Client: What are the target and the starting design, and how do they fit together?

Consultant: The target is a tail terminator from Alphaproteobacteria, possibly just one domain of it: MSSLAVKTAVRARLTALWDPVNAAIREPNRSFDPQGRPWIDIRFPGAGADRADIGDAENPLWNEVGAFMVDVYIPAGDGPDLADALAEAAAAIFQGREFDGVECRNRLPGQSGERAPEGMQGAWWGVSFGIGYRYQSIGSP

The starting design is a 75-residue minibinder: SRVEELERTLNKLYSTYVDLEALEMQAEDKQKREGDSPEIREAIRTLQDLQARVVALIEAVLAELKKAKEAERRQ

Predicted starting complex, target first:
């Protein structure tokens, strides 16, 4: 659903702009130990958009429209405020921003009070939000 | 399960929102290329309203999903 170009650009932006002192960044399909620190994750759910526009026949313009989810986890037991503050900071990195051909648009609501994904050690309290986006490319996608 | 059903519904709603977003962007691109008209302005406004309604449905499903997950934890 979401293209490699979009996934790469979104993850690179988080890495470049997120201060790791605030929260560790989890990479998918890698071992990860947050060591009791807050941590952040990005998901690209299977609900990505189809191409919406083709430019002229000789230089077609492709539009990918989709959404990605940002998850923030903190140690359980201290209420929601730290997770909410970290989620707002993460949203500011993306909401309304454009980078590497990715135009981020509206923030979408996500879950609150989530336990960490299966297999993650420790007790966690998570929040999430979505970011809608358009990605334009010229030529074959 | 109730949780799985709600999660599937939630994913469909996110997908619906993205489809509406794509349609709105197509209408906006058409407006820029072909000029403004009452018809295209109304189409954009309608799509934005539908997006807002889908967000409200997402919020409702999220509230139900939280309740369903809490109920499973108590079992």
């Amino acid at each position: 659903m979401s293209s490699l170009a979009v996934k790469t650009a979104v993850r690179a932006r988080l890495t470049a702009l997120w201060d790791p002192v605030n929260a560790a960044i989890r990479e998918p399909n890698r071992s990860f130990d947050p060591q009791g620190r807050p941590w952040i994750d990005i998901r690209f759910p299977g609900a990505g958009a189809d191409r919406a526009d083709i430019g002229d026949a000789e230089n077609p313009l492709w539009n990918e429209v989709g959404a990605f989810m940002v998850d923030v986890y903190i140690p359980a037991g201290d209420g929601p405020d730290l997770a909410d503050a970290l989620a707002e900071a993460a949203a500011a990195i993306f909401q309304g921003r454009e980078f590497d051909g990715v135009e981020c648009r509206n923030r979408l609501p996500g879950q609150s009070g989530e336990r960490a994904p299966e297999g993650m050690q420790g007790a966690w309290w998570g929040v999430s939000f979505g970011i809608g986006y358009r990605y334009q490319s010229i030529g074959s996608p | 399960s109730r949780v799985e059903e709600l999660e599937r519904t939630l994913n469909k709603l996110y997908s619906t929102y993205v489809d509406l977003e794509a349609l709105e962007m197509q209408a906006e691109d058409k407006q820029k290329r072909e000029g403004d008209s009452p018809e295209i302005r109304e189409a954009i406004r309608t799509l934005q309203d539908l997006q807002a309604r889908v967000v409200a449905l997402i919020e409702a499903v999220l509230a139900e999903l939280k309740k369903a997950k809490e109920a499973e934890r108590r079992q």

Every structure and outcome here is a computer prediction, unconfirmed by experiment. The binder lays two helices against a site made mostly of strands. On helix 1, Tyr14 and Tyr17 meet target Leu108, Val18 and Ala22 meet target Val65, and Glu21, Glu24 and Asp29 form salt bridges with target Arg105 or Arg134. Helix 2 runs past target Pro109, Gly110 and Gln111. Each mutant alters the binder and is compared with the running best, initially this design.

Client: What happens with V18Y and R73Q?

Consultant: Val18 rests on target Val65 and Gly66, while Arg73 lies against the like-charged target Arg115. The mutant ranks lower and has no reliable pose. Tyrosine may be too bulky for valine's place, but the two effects cannot be separated.

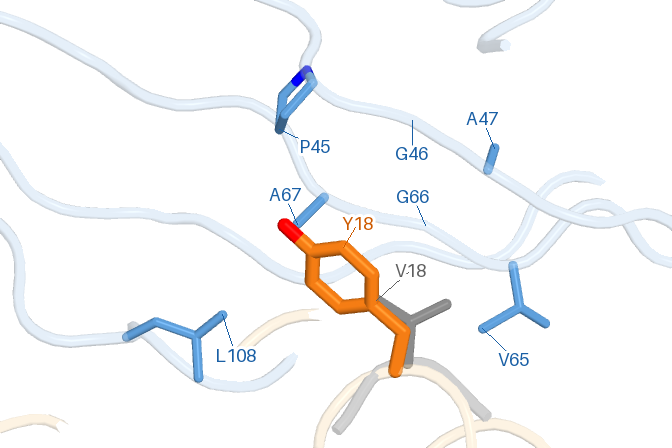
V18Y near target Val65, Gly66 and Leu108, with the old side chain gray, the new one orange and target residues blue. Each close-up shows one of several predicted models, with close polar atoms joined by dashes; the text follows the consensus of the predictions, so the two can differ.

Client: How about E28Q with R33Y?

Consultant: Glu28 only grazes target Arg105, and Arg33 has no lasting partner on the target. Predicted affinity is about the same, so the starting design stays. Neither new side chain makes a steady contact, which suggests both are peripheral here.

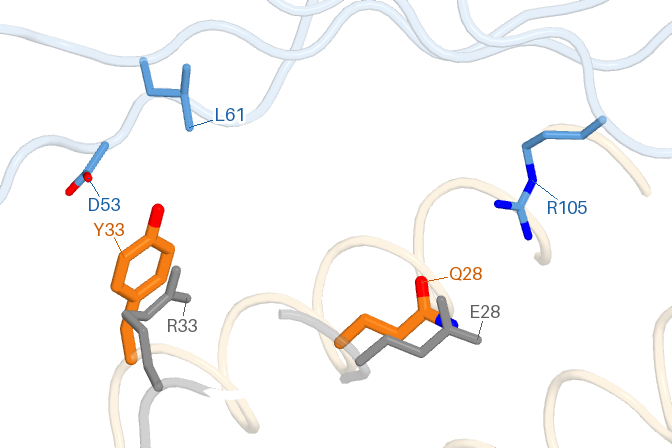
E28Q and R33Y with target Asp53, Leu61 and Arg105.

Client: And Y17A together with E21K?

Consultant: Tyr17 hydrogen-bonds to target Asn106 and leans on Leu108. Glu21 touches target Val65 and Gly132 and forms a salt bridge with Arg105. Computed binding goes down sharply, and the binder's placement becomes uncertain. Alanine removes the ring and lysine brings positive charge toward an arginine, so either could be responsible.

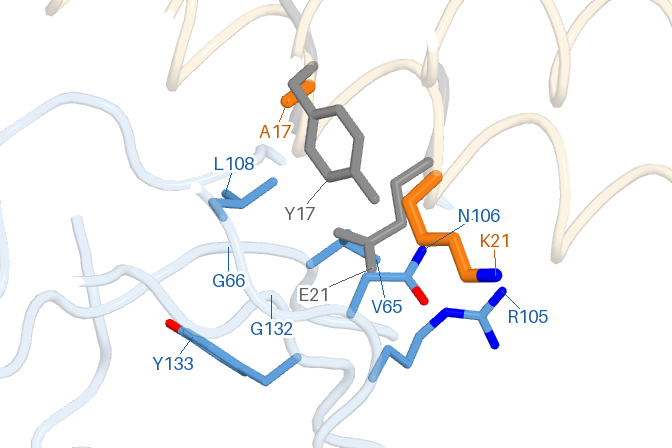
Y17A and E21K, laid onto the earlier design's pose, near target Val65, Arg105, Asn106 and Leu108.

Client: What does R33K do?

Consultant: Arg33 makes no consistent contact with the target, and the mutant ranks about level with the running best, which stays. Lysine finds no partner either, as might be expected for a position outside the interface.

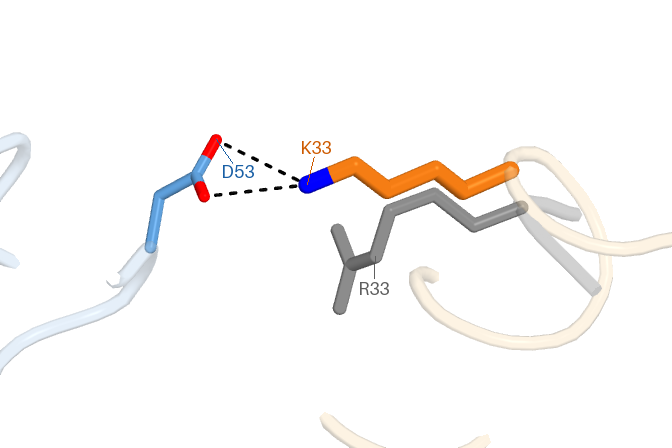
R33K with target Asp53.

Client: What about K69Q, on helix 2?

Consultant: Lys69 has a hydrogen bond to target Gln111 and a salt bridge to Glu114. The mutation is predicted to strengthen binding, and this becomes the running best. Gln69 keeps the hydrogen bond without the salt bridge, and binder Arg73 no longer sits against target Arg115. Relief of that repulsion may outweigh the lost charge pair.

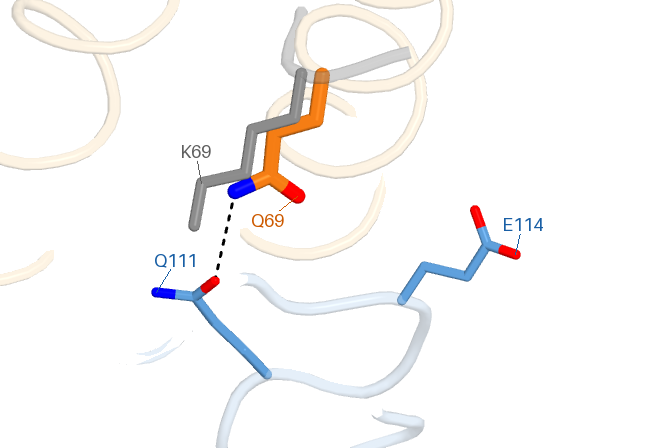
K69Q beside target Gln111 and Glu114.

Client: Suppose V18H is combined with Q69T?

Consultant: Val18 sits on target Val65 and Gly66, and Gln69 holds the hydrogen bond to target Gln111. This mutant is far inferior by the score, with no dependable pose. Threonine may be too short to reach its partner, and histidine, like tyrosine earlier, may crowd position 18. Neither change is tested alone.

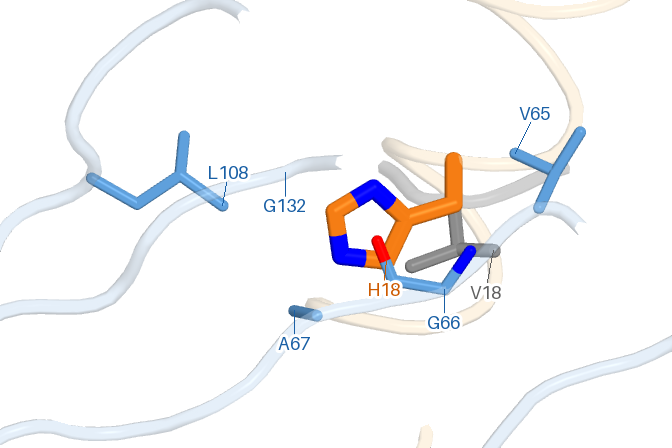
V18H among target Val65, Gly66, Ala67 and Leu108.

Client: Where do Y17V and A22P lead?

Consultant: Tyr17 contacts target Asn106 and Leu108, and Ala22 touches target Val65. Predicted affinity is much lower, and no convincing complex emerges. Proline lacks the backbone NH that a helix uses for hydrogen bonding and could distort helix 1, while valine cannot cover as much surface as tyrosine. Both are plausible causes.

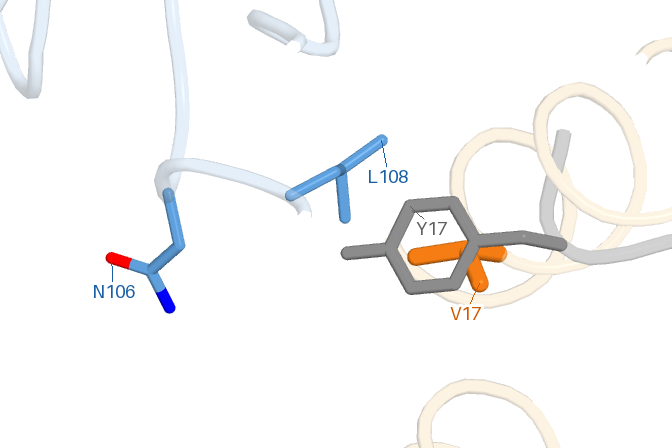
Y17V beside target Asn106 and Leu108.

Client: How does M25Q fare?

Consultant: Met25 lies against target Arg105 and Arg134. Computed binding goes down. Gln25 still touches Arg134 and now hydrogen-bonds to Arg105, but binder Glu28 loses a salt bridge it has with that arginine in the running best, and binder Gln69 loses its bond to target Gln111. Arginines offer hydrocarbon stems as well as charge, and a nonpolar neighbor probably suits these better.

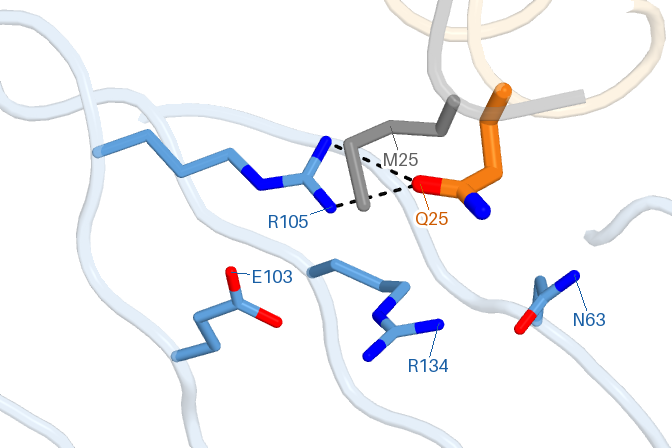
M25Q near target Glu103, Arg105 and Arg134.

Client: And A22N?

Consultant: Ala22 rests its methyl group on target Val65. The mutant ranks lower, although Asn22 keeps that contact and adds a hydrogen bond to target Asp50. The contacts do not explain the drop. Asparagine's poorer fit in helices, or the cost of shedding water beside a valine, might contribute.

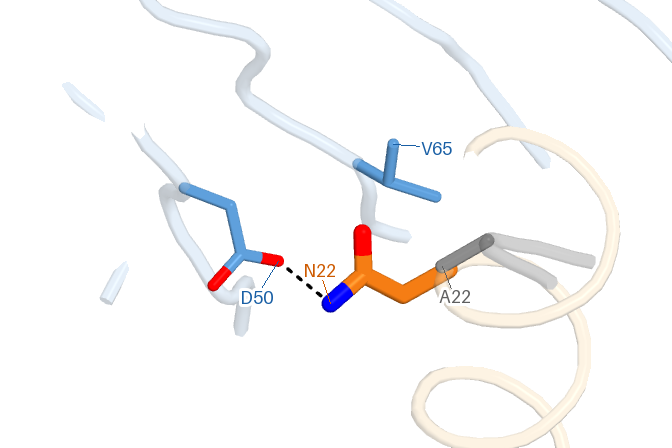
A22N with target Asp50 and Val65.

Client: What is the prediction for M25K?

Consultant: Met25 again starts out against target Arg105 and Arg134. This mutation is predicted to weaken binding greatly, and the pose is no longer trustworthy. Lysine would put a positive charge between those arginines, so repulsion may explain why it fares worse than neutral glutamine.

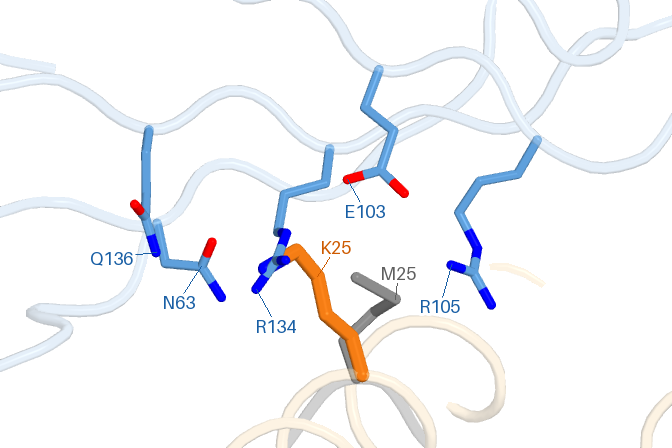
M25K, laid onto the earlier design's pose, near target Glu103, Arg105 and Arg134.

Client: What comes of L62Q?

Consultant: Leu62 spans target Pro109, Gly110 and Gln111. The mutant ranks far lower, without a well-defined placement on the target. Glutamine is similar in size but polar, so the likely lesson is that helix 2 needs hydrophobic packing against this stretch.

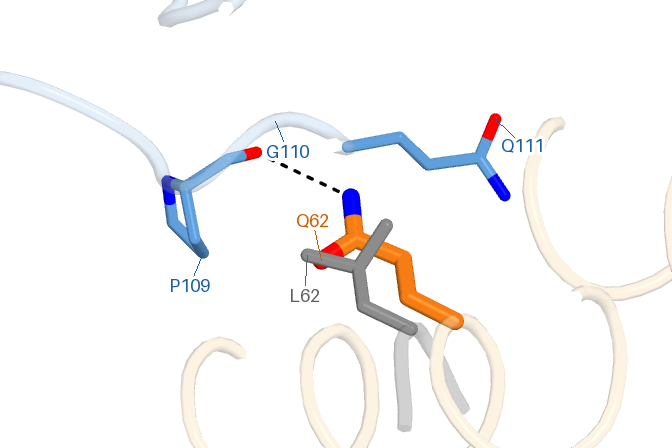
L62Q beside target Pro109, Gly110 and Gln111.

Client: How about Y14F with Q51L?

Consultant: Tyr14 presses on target Met69 and Leu108 and hydrogen-bonds to the backbone of Pro109. Gln51 just brushes target Asn106. Predicted affinity is far lower. Phe14 retains the packing but has no hydroxyl for the bond, Leu51 makes no steady contact, and binder Glu21 comes away from target Gly132. The missing hydroxyl is the natural suspect, though Q51L cannot be excluded.

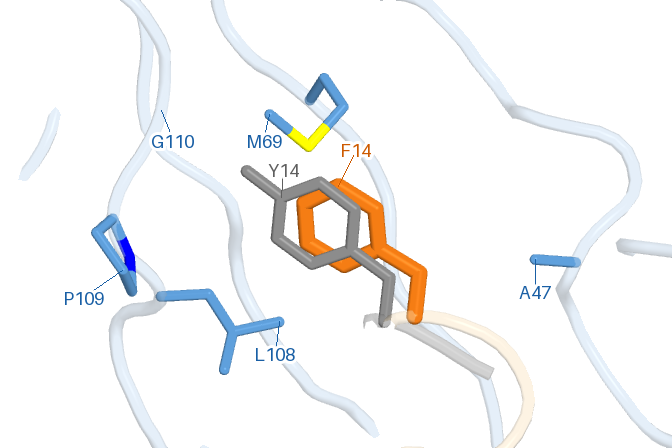
Y14F near target Met69, Leu108 and Pro109.

Client: What about M25F together with E59K?

Consultant: Met25 contacts target Arg105 and Arg134, and Glu59 touches target Pro109. The pair is superior by the score and joins K69Q in the running best. Phe25 keeps both arginines and also reaches target Val65, while Lys59 still touches Pro109. Binder Glu21 loses its salt bridge to Arg105. A neutral aromatic ring should suit arginines and a valine, consistent with glutamine and lysine doing poorly here, but the gain could also come from E59K.

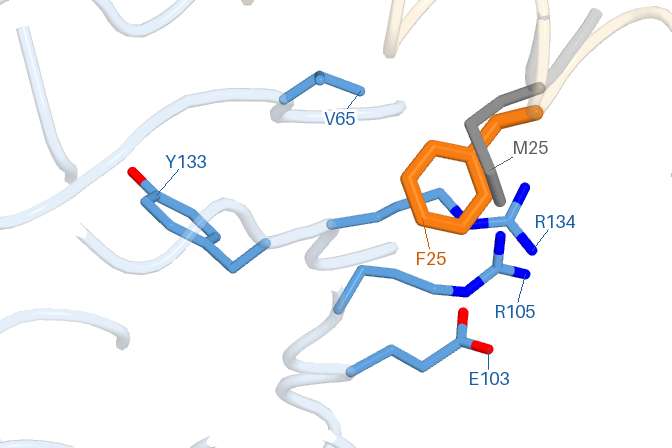
M25F among target Val65, Arg105 and Arg134.

Client: And E21L on that background?

Consultant: Glu21 now lies on target Val65 and Gly132 and hydrogen-bonds to the backbone of Tyr133. Computed binding goes up, making this the running best. Leu21 packs against Val65, Gly132 and Arg105. The backbone bond is gone, as is binder Tyr17's bond to target Asn106. Presumably leucine fills this largely nonpolar spot without the cost of burying an acid that no longer has its salt bridge.

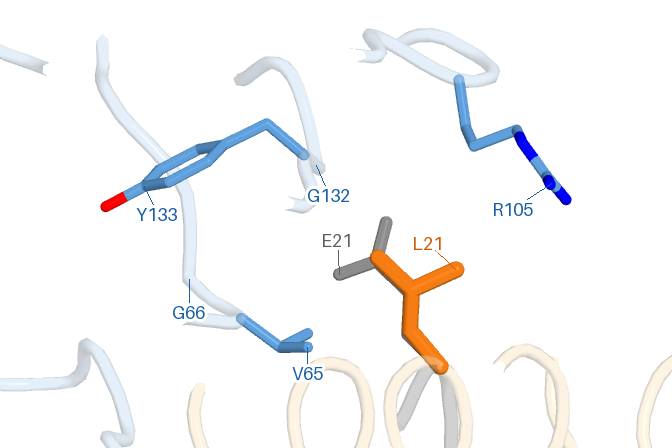
E21L among target Val65, Arg105, Gly132 and Tyr133.

Client: What does I58M do?

Consultant: Ile58 rests against target Pro109. Predicted affinity hardly moves, and the mutation is not kept. Met58 makes the same contact, and binder Tyr14 picks up packing on target Met69 without a clear benefit. Either hydrophobic side chain seems adequate.

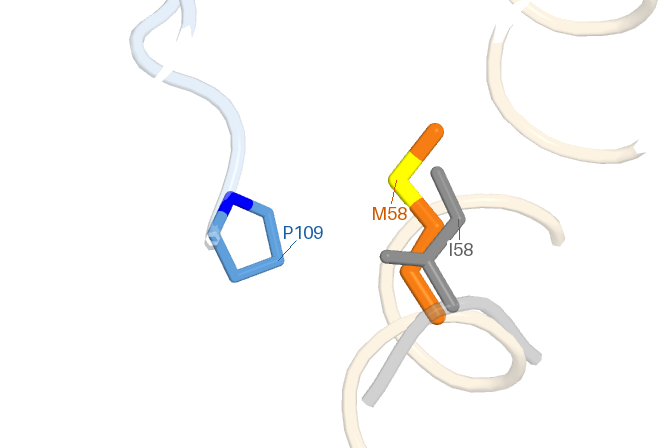
I58M beside target Pro109.

Client: How does D29K compare?

Consultant: Asp29 forms a salt bridge with target Arg134 but also sits near the like-charged target Asp53. The mutant is inferior by the score. Lys29 only skims target Gly55, Asp56 and Leu61. Elsewhere, binder Asp19 pairs with target Arg51, binder Arg33 pairs with target Asp56, and binder Lys32 is no longer near Arg134. Those apparent gains seem not to make up for the lost bridge.

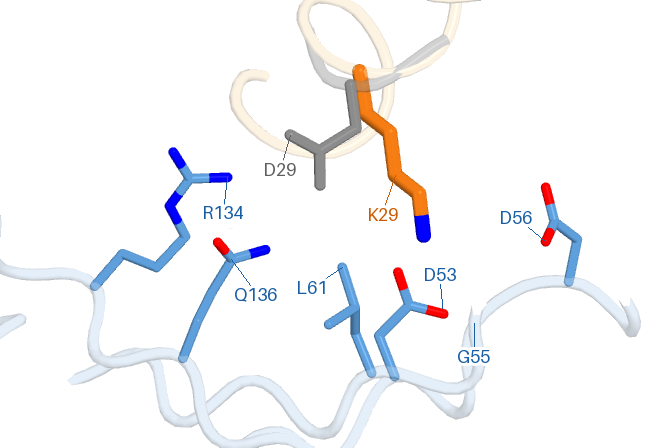
D29K near target Asp53, Gly55, Asp56, Leu61 and Arg134.

Client: What happens with L10I?

Consultant: Leu10 has only a glancing contact with target Gln111. The mutant ranks about the same, leaving the running best in place. Ile10 has no steady target contact, so that light touch probably contributes little.

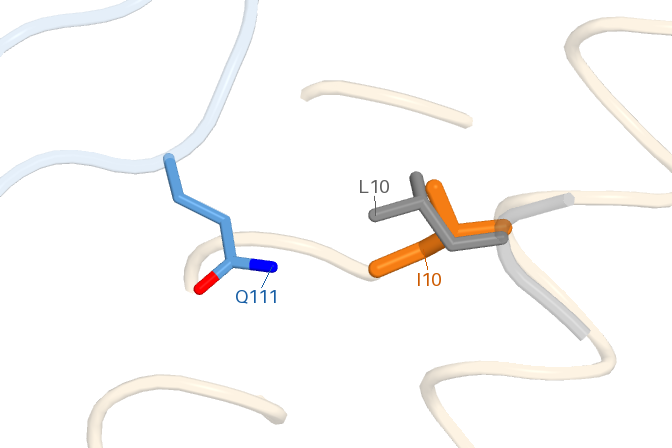
L10I with target Gln111.

Client: And E24D?

Consultant: Glu24 forms a salt bridge with target Arg105. Computed binding is essentially unchanged, and glutamate stays. The shorter Asp24 scarcely reaches the arginine, suggesting that this bridge is dispensable, perhaps because binder Glu28 pairs with the same residue in the running best.

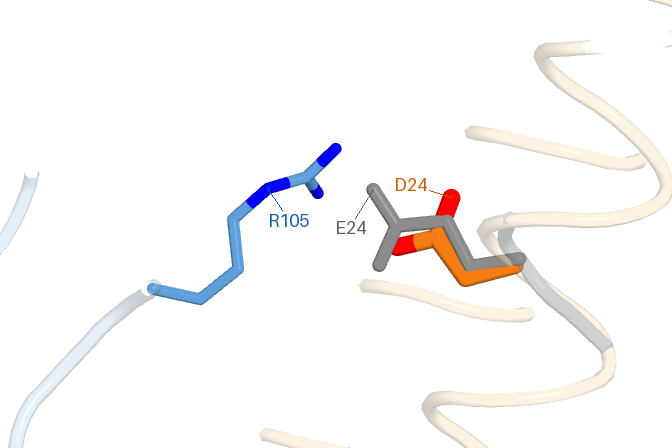
E24D beside target Arg105.

Client: Which design comes out best overall?

Consultant: The one carrying K69Q, M25F, E59K and E21L. It ranks far higher than the start, and its interface is predicted with confidence.

Its sequence is: SRVEELERTLNKLYSTYVDLLALEFQAEDKQKREGDSPEIREAIRTLQDLQARVVALIKAVLAELKKAQEAERRQ

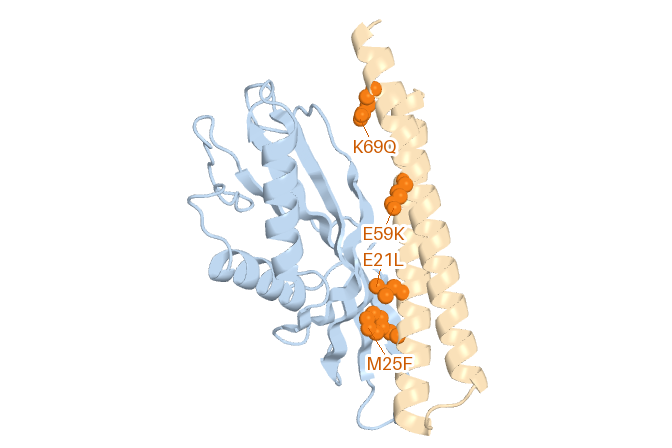
The whole final complex, with the target pale blue, the binder pale orange and the side chains that differ from the start as orange spheres.

Client: So what does this target want from a binder?

Consultant: The predictions favor a hydrophobic face on helix 1, covering target Val65, Leu108 and the stems of Arg105 and Arg134. That means leucine at binder position 21, a nonpolar residue such as phenylalanine at 25, and small side chains at 18 and 22. Tyrosines at 14 and 17 look worth keeping, the first for its bond to the target Pro109 backbone, although the evidence for 14, 17 and 18 comes only from double mutants.

On helix 2, they favor leucine at 62, isoleucine or methionine at 58 against target Pro109, and glutamine over lysine at 69 beside target Gln111. At the edge, an acid at 29 facing target Arg134 is preferred, while binder positions 10, 24 and 33 tolerate the substitutions tried.

They argue against lysine at 25 or 29 near the target's arginines, against polar replacements at 22, 25 or 62, and more tentatively against rings at 18 or proline within helix 1. An extra hydrogen bond or salt bridge does not by itself raise predicted affinity here, and keeping the nonpolar packing appears to matter more.